The starting design is a 124-residue nanobody set against a putative pterin-4-alpha-carbinolamine dehydratase from the Parcubacteria group.

Target: MRKAEIVYTVAMAKHCIPCEISAASMLAKEISFRLPALPGWRAENNHHLIKDFKFSDFKSALEFVNKVGSLAEEEGHHPDIELAWGKVTIKLFTHSISGLSENDFLMAEFIEALANKN

Starting nanobody: QVQLVESGGGLVQAGGSLRLSCAASRRTSIFLTMAWFRQAPGKEREFVAKISFTGRTITYGDSVKGRFTISRDNAEYLVYLQMDSLKPEDTAVYYCAAADNVVKSTAAEDFDYWGQGTQVTVSS

The two are predicted to dock like this:
């Protein structure tokens, strides 16, 4: 299967990879370079990515949370999620390095793709 | 309602290749599970392949393993089925299917959205 993906995948998606506890977190310059590709996301203290997602009601927000949860389980990288009526706050960071890793940016991209459903 | 639209079907010689595409009728639809099924005349619908939202998890039906490849392009809202080493037994109407949840089974009943199908005919 994985070899077939290499041969035929038109757009190969990167996937989250477990971080070693000793791996270094991203530095401020790299974070600032990467953030413009994620409109509406911000980095707080170079420690976590955060974005608020708005919804018309609680049901729509809950459905989004459940899809984010399924994505997180598949990728093995889990955000902090706050659910409120009409709003979901997503926070991403890598606990083992107390900061940001490639996984956090990749998960933010996946979450953006989920947010655009009708 | 969201409609799925298949394309790329046709007539091909045995041993040949074909690539099917599936698009949502609206480019705002992204599904957690996408799949292909097929149905030959007089037979029940048969599972062909499914792929998770990220592409990390892929499942194939036994009759197509090693010959067919499913992939998806979430940026373009597209799912593909590359069919190589085609056999006359692959002749069928191919259907794209989708679900808003993770589907762990290969059962057609667990998919909520379906396309109209595209005919693939493999001549000997």

Numbering runs sequentially along each chain, not by an antibody scheme. All structures and binding effects here are predicted from computer models, not measured.

CDR2 makes most of the contacts. Its Ser52, Thr54, Arg56 and Thr57 hydrogen bond to the target's Glu74, Arg56 forms a salt bridge with neighboring Glu75, and Phe53 lies against the target's Leu71, Phe110, Ala113 and Leu114. Leu32 in CDR1 and Asp100 in CDR3 meet the target's Lys67. This is our first working design.

Does S52Y sacrifice binding strength?

Prediction: Yes, strength is sacrificed. Ser52 hydrogen bonds to the target's Glu74, whereas the tyrosine variant finds no reliable pose. The ring is probably too bulky for this spot.

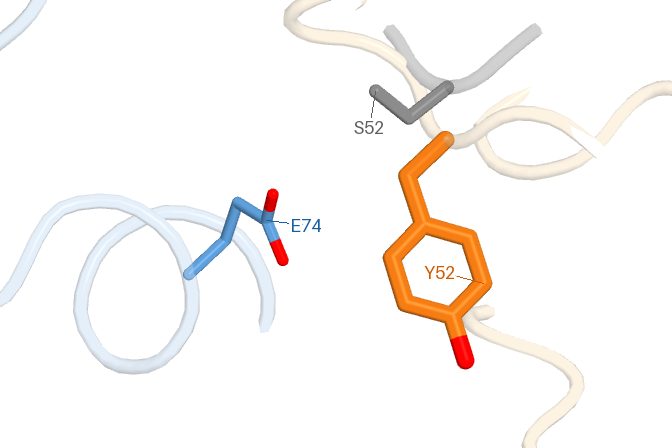
S52Y beside the target's Glu74, with the old side chain gray, the new one orange and target residues blue. Only one of the repeated predictions is pictured each time, with dashes for its possible hydrogen bonds; a bond that most other predictions lack is treated as absent in the text.

What does T28S do to affinity?

Prediction: It leaves it about unchanged. Thr28 in CDR1 makes a backbone-to-backbone hydrogen bond with the target's Lys117, which serine only grazes. That contact seems to matter little.

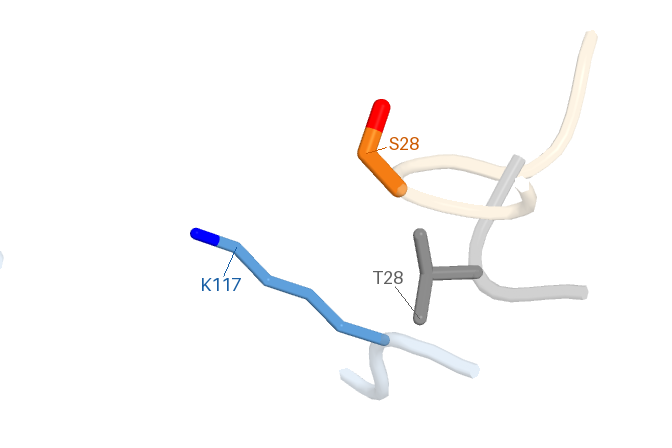
T28S near the target's Lys117, with the old binder laid onto the new pose.

Does N101L compromise binding relative to the working design?

Prediction: No, it's an improvement. Asn101 in CDR3 has no consistent contact, but leucine rests against the target's Asn66, Lys67 and Ser70. Even polar residues offer carbon atoms for a hydrophobic side chain to cover, which may explain the gain. The binder's Val102 also engages Ser70, and its Ile30 reaches the target's Leu114. N101L joins the working design.

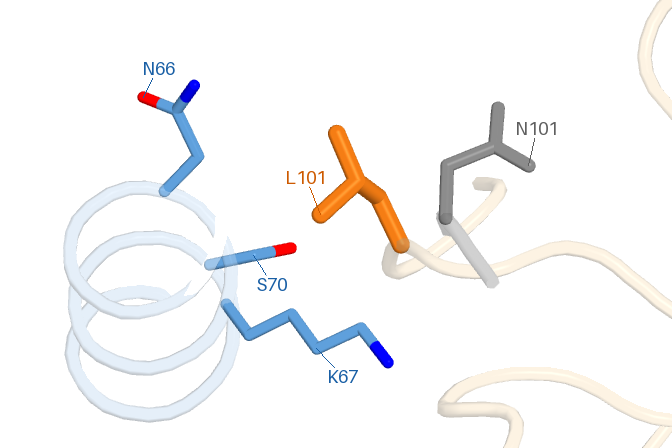
N101L with the target's Asn66, Lys67 and Ser70.

Does G55Q+R56L+L101I raise, lower or preserve binding?

Prediction: It lowers it. Leu56 still lies against the target's His15, Glu74 and Glu75, but lacks arginine's salt bridge and its hydrogen bonds to the target backbone. Ile101 keeps only Ser70 of leucine's partners, and Gln55 merely brushes the target's Val10 and His15. Either loss could hurt, but the edits cannot be judged separately.

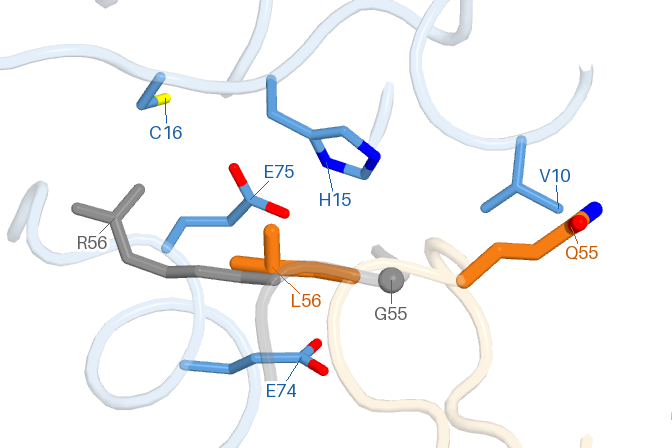
R56L and G55Q with the target's Val10, His15, Cys16, Glu74 and Glu75.

Is the R56K+T57I+V102L version a better binder than the working design?

Prediction: Yes, it's the better binder. Lys56 loses the salt bridge but stays positive and hydrogen bonds to the backbone of the target's Cys16 and Glu75. Ile57 trades threonine's hydrogen bonds to Glu74 for packing, while Leu102 keeps valine's backbone bond to Ser70 and its contact with Glu74.

The binder's Phe53 and Thr54 gain backbone hydrogen bonds to Glu74, although its Asp100 loses a salt bridge with Lys67. A better-seated CDR2 may be the reason, with no single edit able to claim the credit. All three carry forward.

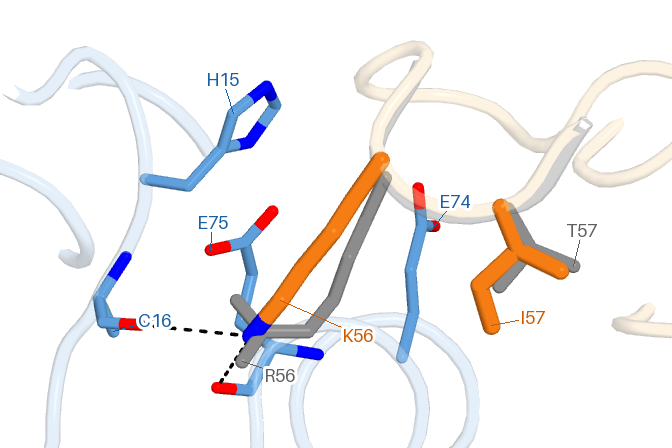
R56K and T57I with the target's His15, Cys16, Glu74 and Glu75, the old binder laid onto the new pose.

Is F53V+T54Y+L101W affinity-enhancing, affinity-reducing or neutral?

Prediction: Strongly affinity-reducing. No trustworthy pose emerges. The edits shrink Phe53, which covers the target's Ala113 and Leu114, and put large rings in place of Thr54, by Glu74 and Glu75, and Leu101, by Lys67. Any of these could spoil the fit.

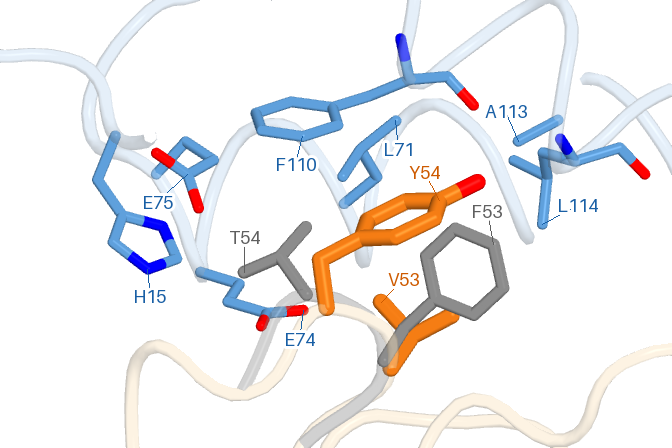
T54Y and F53V laid onto the earlier pose, near the target's Leu71, Glu74, Glu75, Phe110 and Leu114.

Does D100Q cost binding strength?

Prediction: No, strength is preserved. Asp100 now hardly reaches the target's Lys67. Glutamine hydrogen bonds to it, but a bond to a flexible lysine may be worth little when water can do the same job. Asp100 stays.

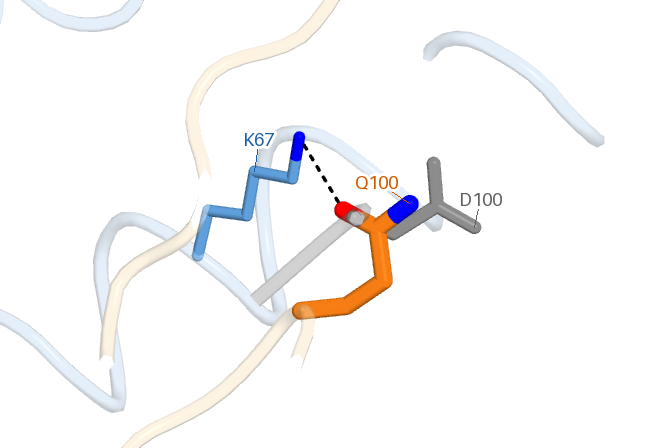
D100Q beside the target's Lys67.

What does L102D do to affinity?

Prediction: It lowers it sharply. Leu102 lies against the target's Glu74 and bonds through its backbone to Ser70. Aspartate only skims Ser70, the pose shifts, and the binder's Phe53 and Lys56 lose hydrogen bonds to Glu74 and Glu75. A negative charge is probably repelled by this acidic stretch.

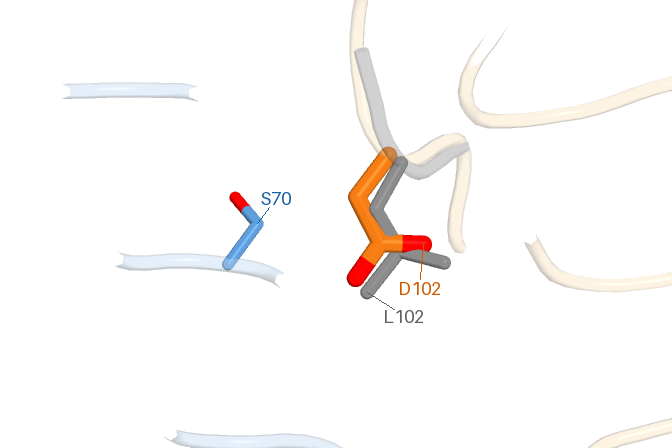
L102D near the target's Ser70, with the old binder laid onto the new pose.

Does K104R compromise binding?

Prediction: No, it matches the working design. Lys104 in CDR3 has no lasting contact at this stage, and arginine, with the same charge, just brushes the target's Glu73. Lysine stays.

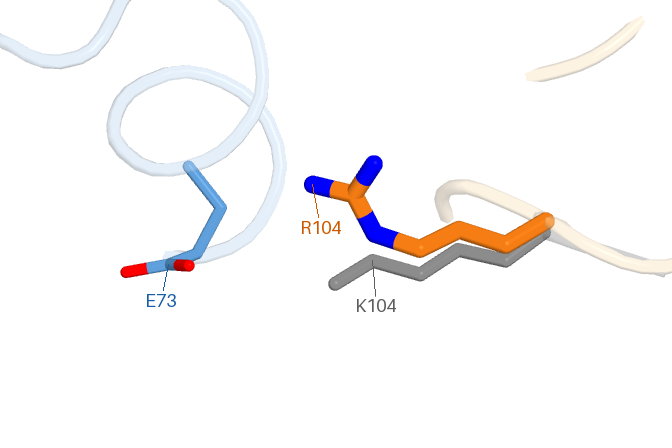
K104R near the target's Glu73, with the old binder laid onto the new pose.

Does I30T raise, lower or preserve binding?

Prediction: It preserves it. Both residues make a backbone hydrogen bond to the target's Lys67 and rest on Leu114. Threonine's similar branched shape appears sufficient, but with no gain, Ile30 remains.

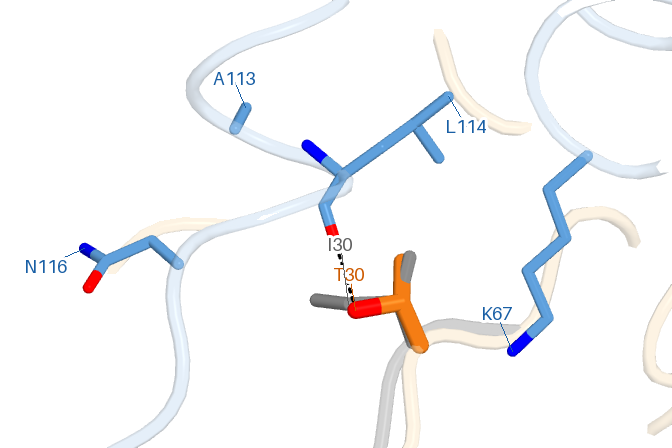
I30T with the target's Lys67, Ala113, Leu114 and Asn116, the old binder laid onto the new pose.

Would S52G make a better binder than the working design?

Prediction: Yes, it's the better binder. Glycine gives up serine's hydrogen bond to the target's Glu74 and scarcely touches it. In exchange, the backbones of the binder's Gly55 and Lys56 both bond to that glutamate. Removing the side chain plausibly lets the loop close around the carboxylate, with backbone NH groups as donors. S52G is kept.

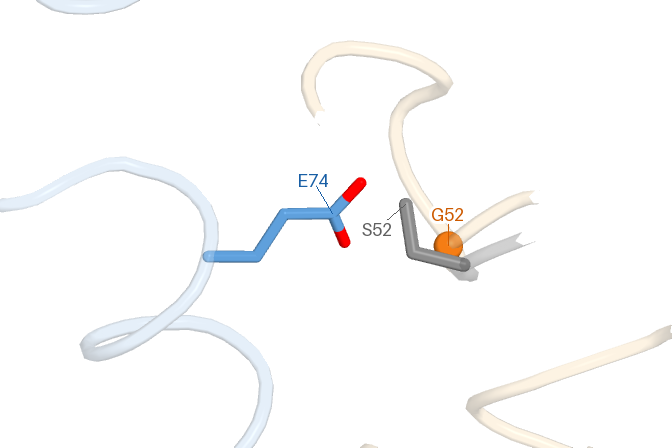
S52G beside the target's Glu74.

Is G52N affinity-enhancing, affinity-reducing or neutral?

Prediction: Strongly affinity-reducing. Glycine leaves room beside the target's Glu74, and with asparagine there is no dependable pose. Asparagine can donate hydrogen bonds, so, as with tyrosine, size is the likelier problem.

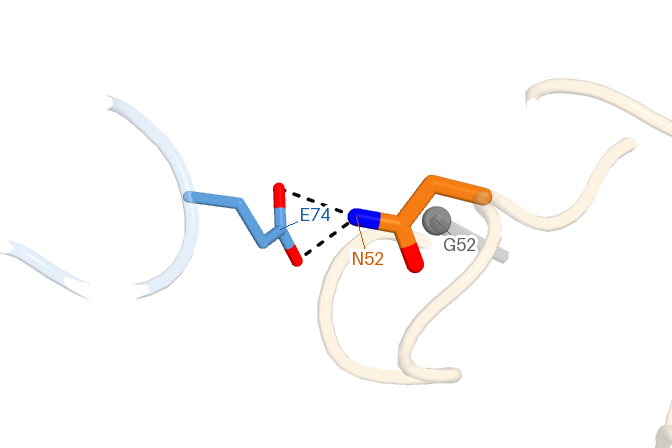
G52N beside the target's Glu74.

Does T28Y sacrifice binding strength?

Prediction: No, strength is preserved. Thr28 has no persistent contact by now, and tyrosine reaches Asn118 at the target's very end. Packing at this fringe seems to add little, so the working design is unchanged.

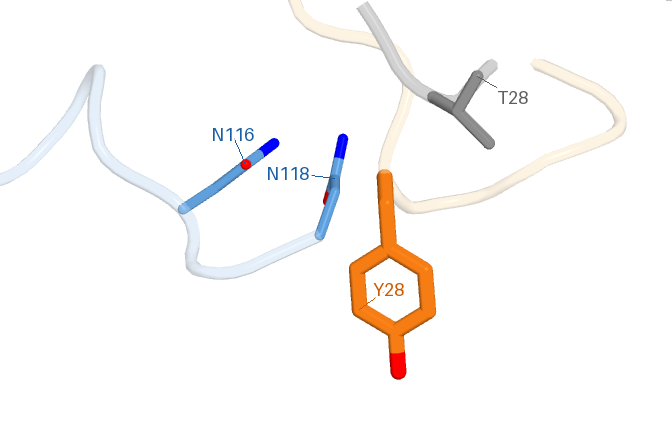
T28Y with the target's Asn116 and Asn118.

What does D100E do to affinity?

Prediction: It leaves it about unchanged. The longer acid only grazes the target's Lys67, just as aspartate does. Neither alternative tried at this position earns a place.

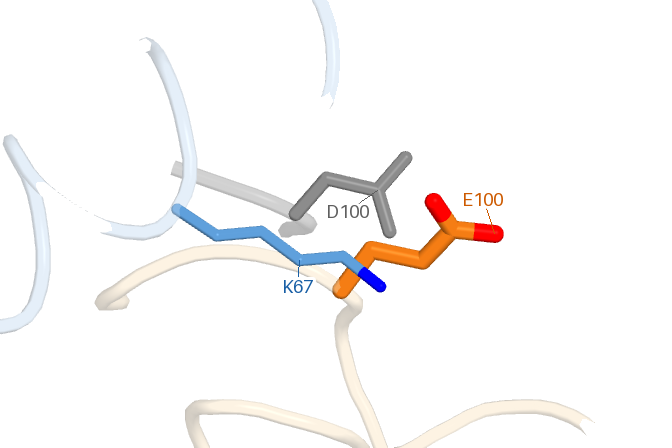
D100E beside the target's Lys67.

Does R27S compromise binding?

Prediction: No, it matches the working design. Neither arginine nor serine at this CDR1 position holds a contact with the target, so there is apparently little to lose. Arg27 stays.

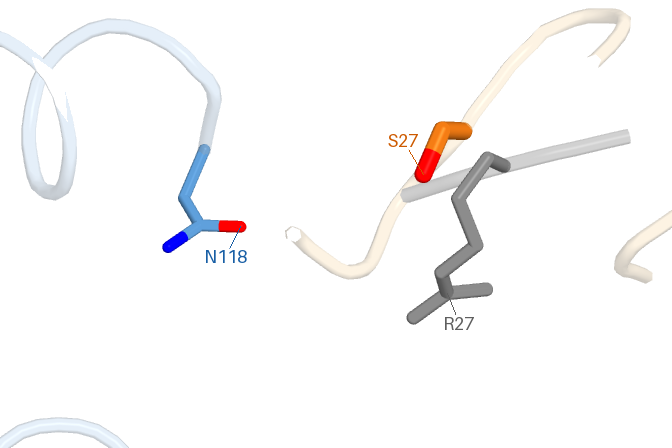
R27S with the target's Asn118.

Does T54V raise, lower or preserve binding?

Prediction: It lowers it. Valine has nearly threonine's shape, with a methyl replacing the hydroxyl. It keeps the backbone bond to the target's Glu74 and packs more widely, adding His15 and Leu71, but loses the side-chain hydrogen bonds to Glu74 and Glu75. Even a new salt bridge from the binder's Lys56 to Glu75 fails to compensate, suggesting that these acids need the hydroxyl.

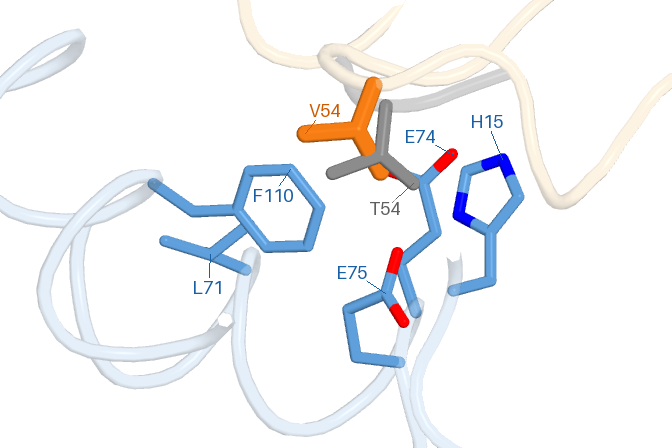
T54V among the target's His15, Leu71, Glu74, Glu75 and Phe110.

Is the T54L version a better binder than the working design?

Prediction: No, it's a far poorer binder. Leucine makes backbone bonds to the target's His15 and Glu74 and lies against Leu71, Phe110 and both glutamates. Like valine, it has no hydroxyl, and its extra bulk probably crowds the carboxylates or shields them from water.

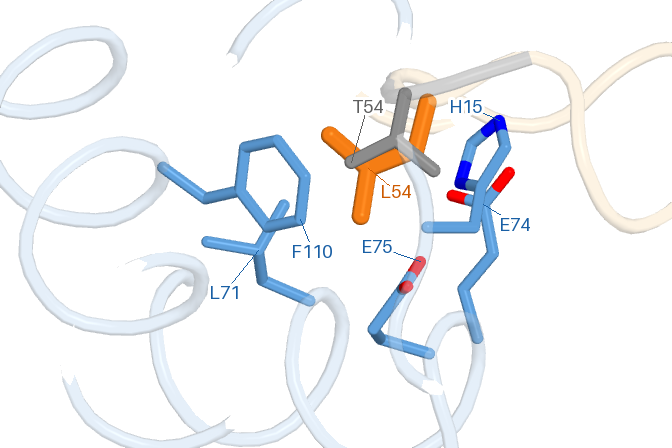
T54L among the target's His15, Leu71, Glu74, Glu75 and Phe110.

Is R27S+G52H+F53Y affinity-enhancing, affinity-reducing or neutral?

Prediction: Strongly affinity-reducing. Ser27 again makes no stable contact. His52 presses on the target's Glu74 where glycine left space, and the binder's Ile57 loses its backbone bond to that residue. Tyr53 adds hydrogen bonds to the backbone of the target's Phe110 and Leu114. Since R27S alone is neutral, suspicion falls on CDR2. Histidine fits the pattern of crowding at position 52, but F53Y is never tested alone.

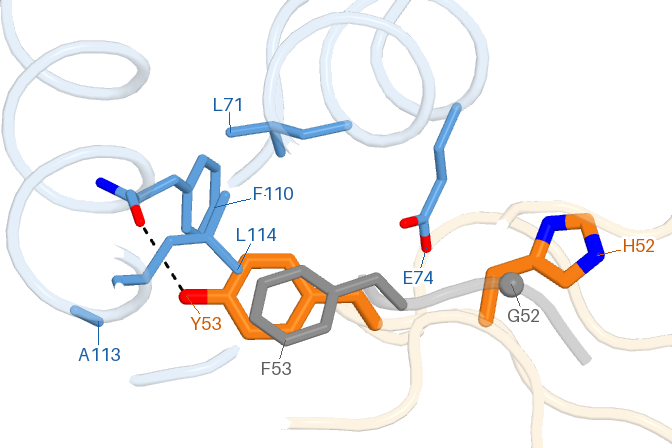
F53Y and G52H with the target's Leu71, Glu74, Phe110, Ala113 and Leu114.

The best design overall carries S52G+R56K+T57I+N101L+V102L. It is predicted to bind far better than the start, and its interface is modelled with confidence.

Final nanobody: QVQLVESGGGLVQAGGSLRLSCAASRRTSIFLTMAWFRQAPGKEREFVAKIGFTGKIITYGDSVKGRFTISRDNAEYLVYLQMDSLKPEDTAVYYCAAADLLVKSTAAEDFDYWGQGTQVTVSS

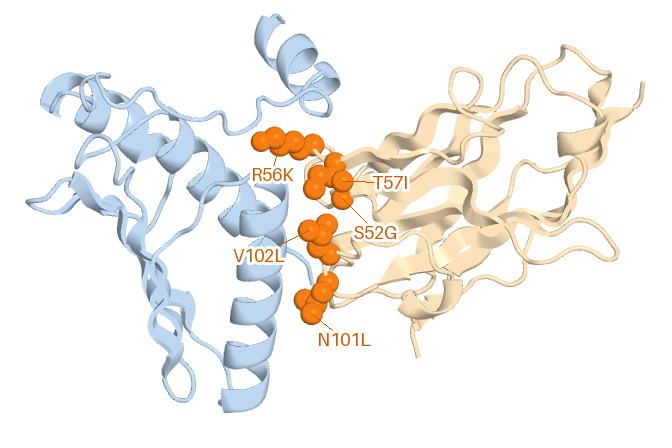
The final complex, with the target pale blue, the binder pale orange and side chains that differ from the start as orange spheres.

So what does this target want? Above all, the predictions favor a CDR2 that cradles the target's Glu74 with backbone hydrogen bonds from binder positions 53 through 57. Glycine suits position 52, and threonine at 54 supplies a small hydroxyl-bearing side chain for Glu74 and Glu75. Phe53 covers the target's Ala113 and Leu114, while Lys56 reaches the backbone of Cys16 and Glu75. Lys56, Ile57 and Leu102 are supported only as a set.

Along the target's helix from Asn66 to Glu74, the models favor aliphatic side chains: Leu101 and Leu102, with Leu32 alongside. Binder positions 27, 28, 30, 100 and 104 tolerate the changes tried without a predicted gain, although Lys104 forms a salt bridge with the target's Glu73 in the final model.

The predictions argue against anything larger than serine at 52, a hydrophobic replacement for Thr54, and a negative charge at 102.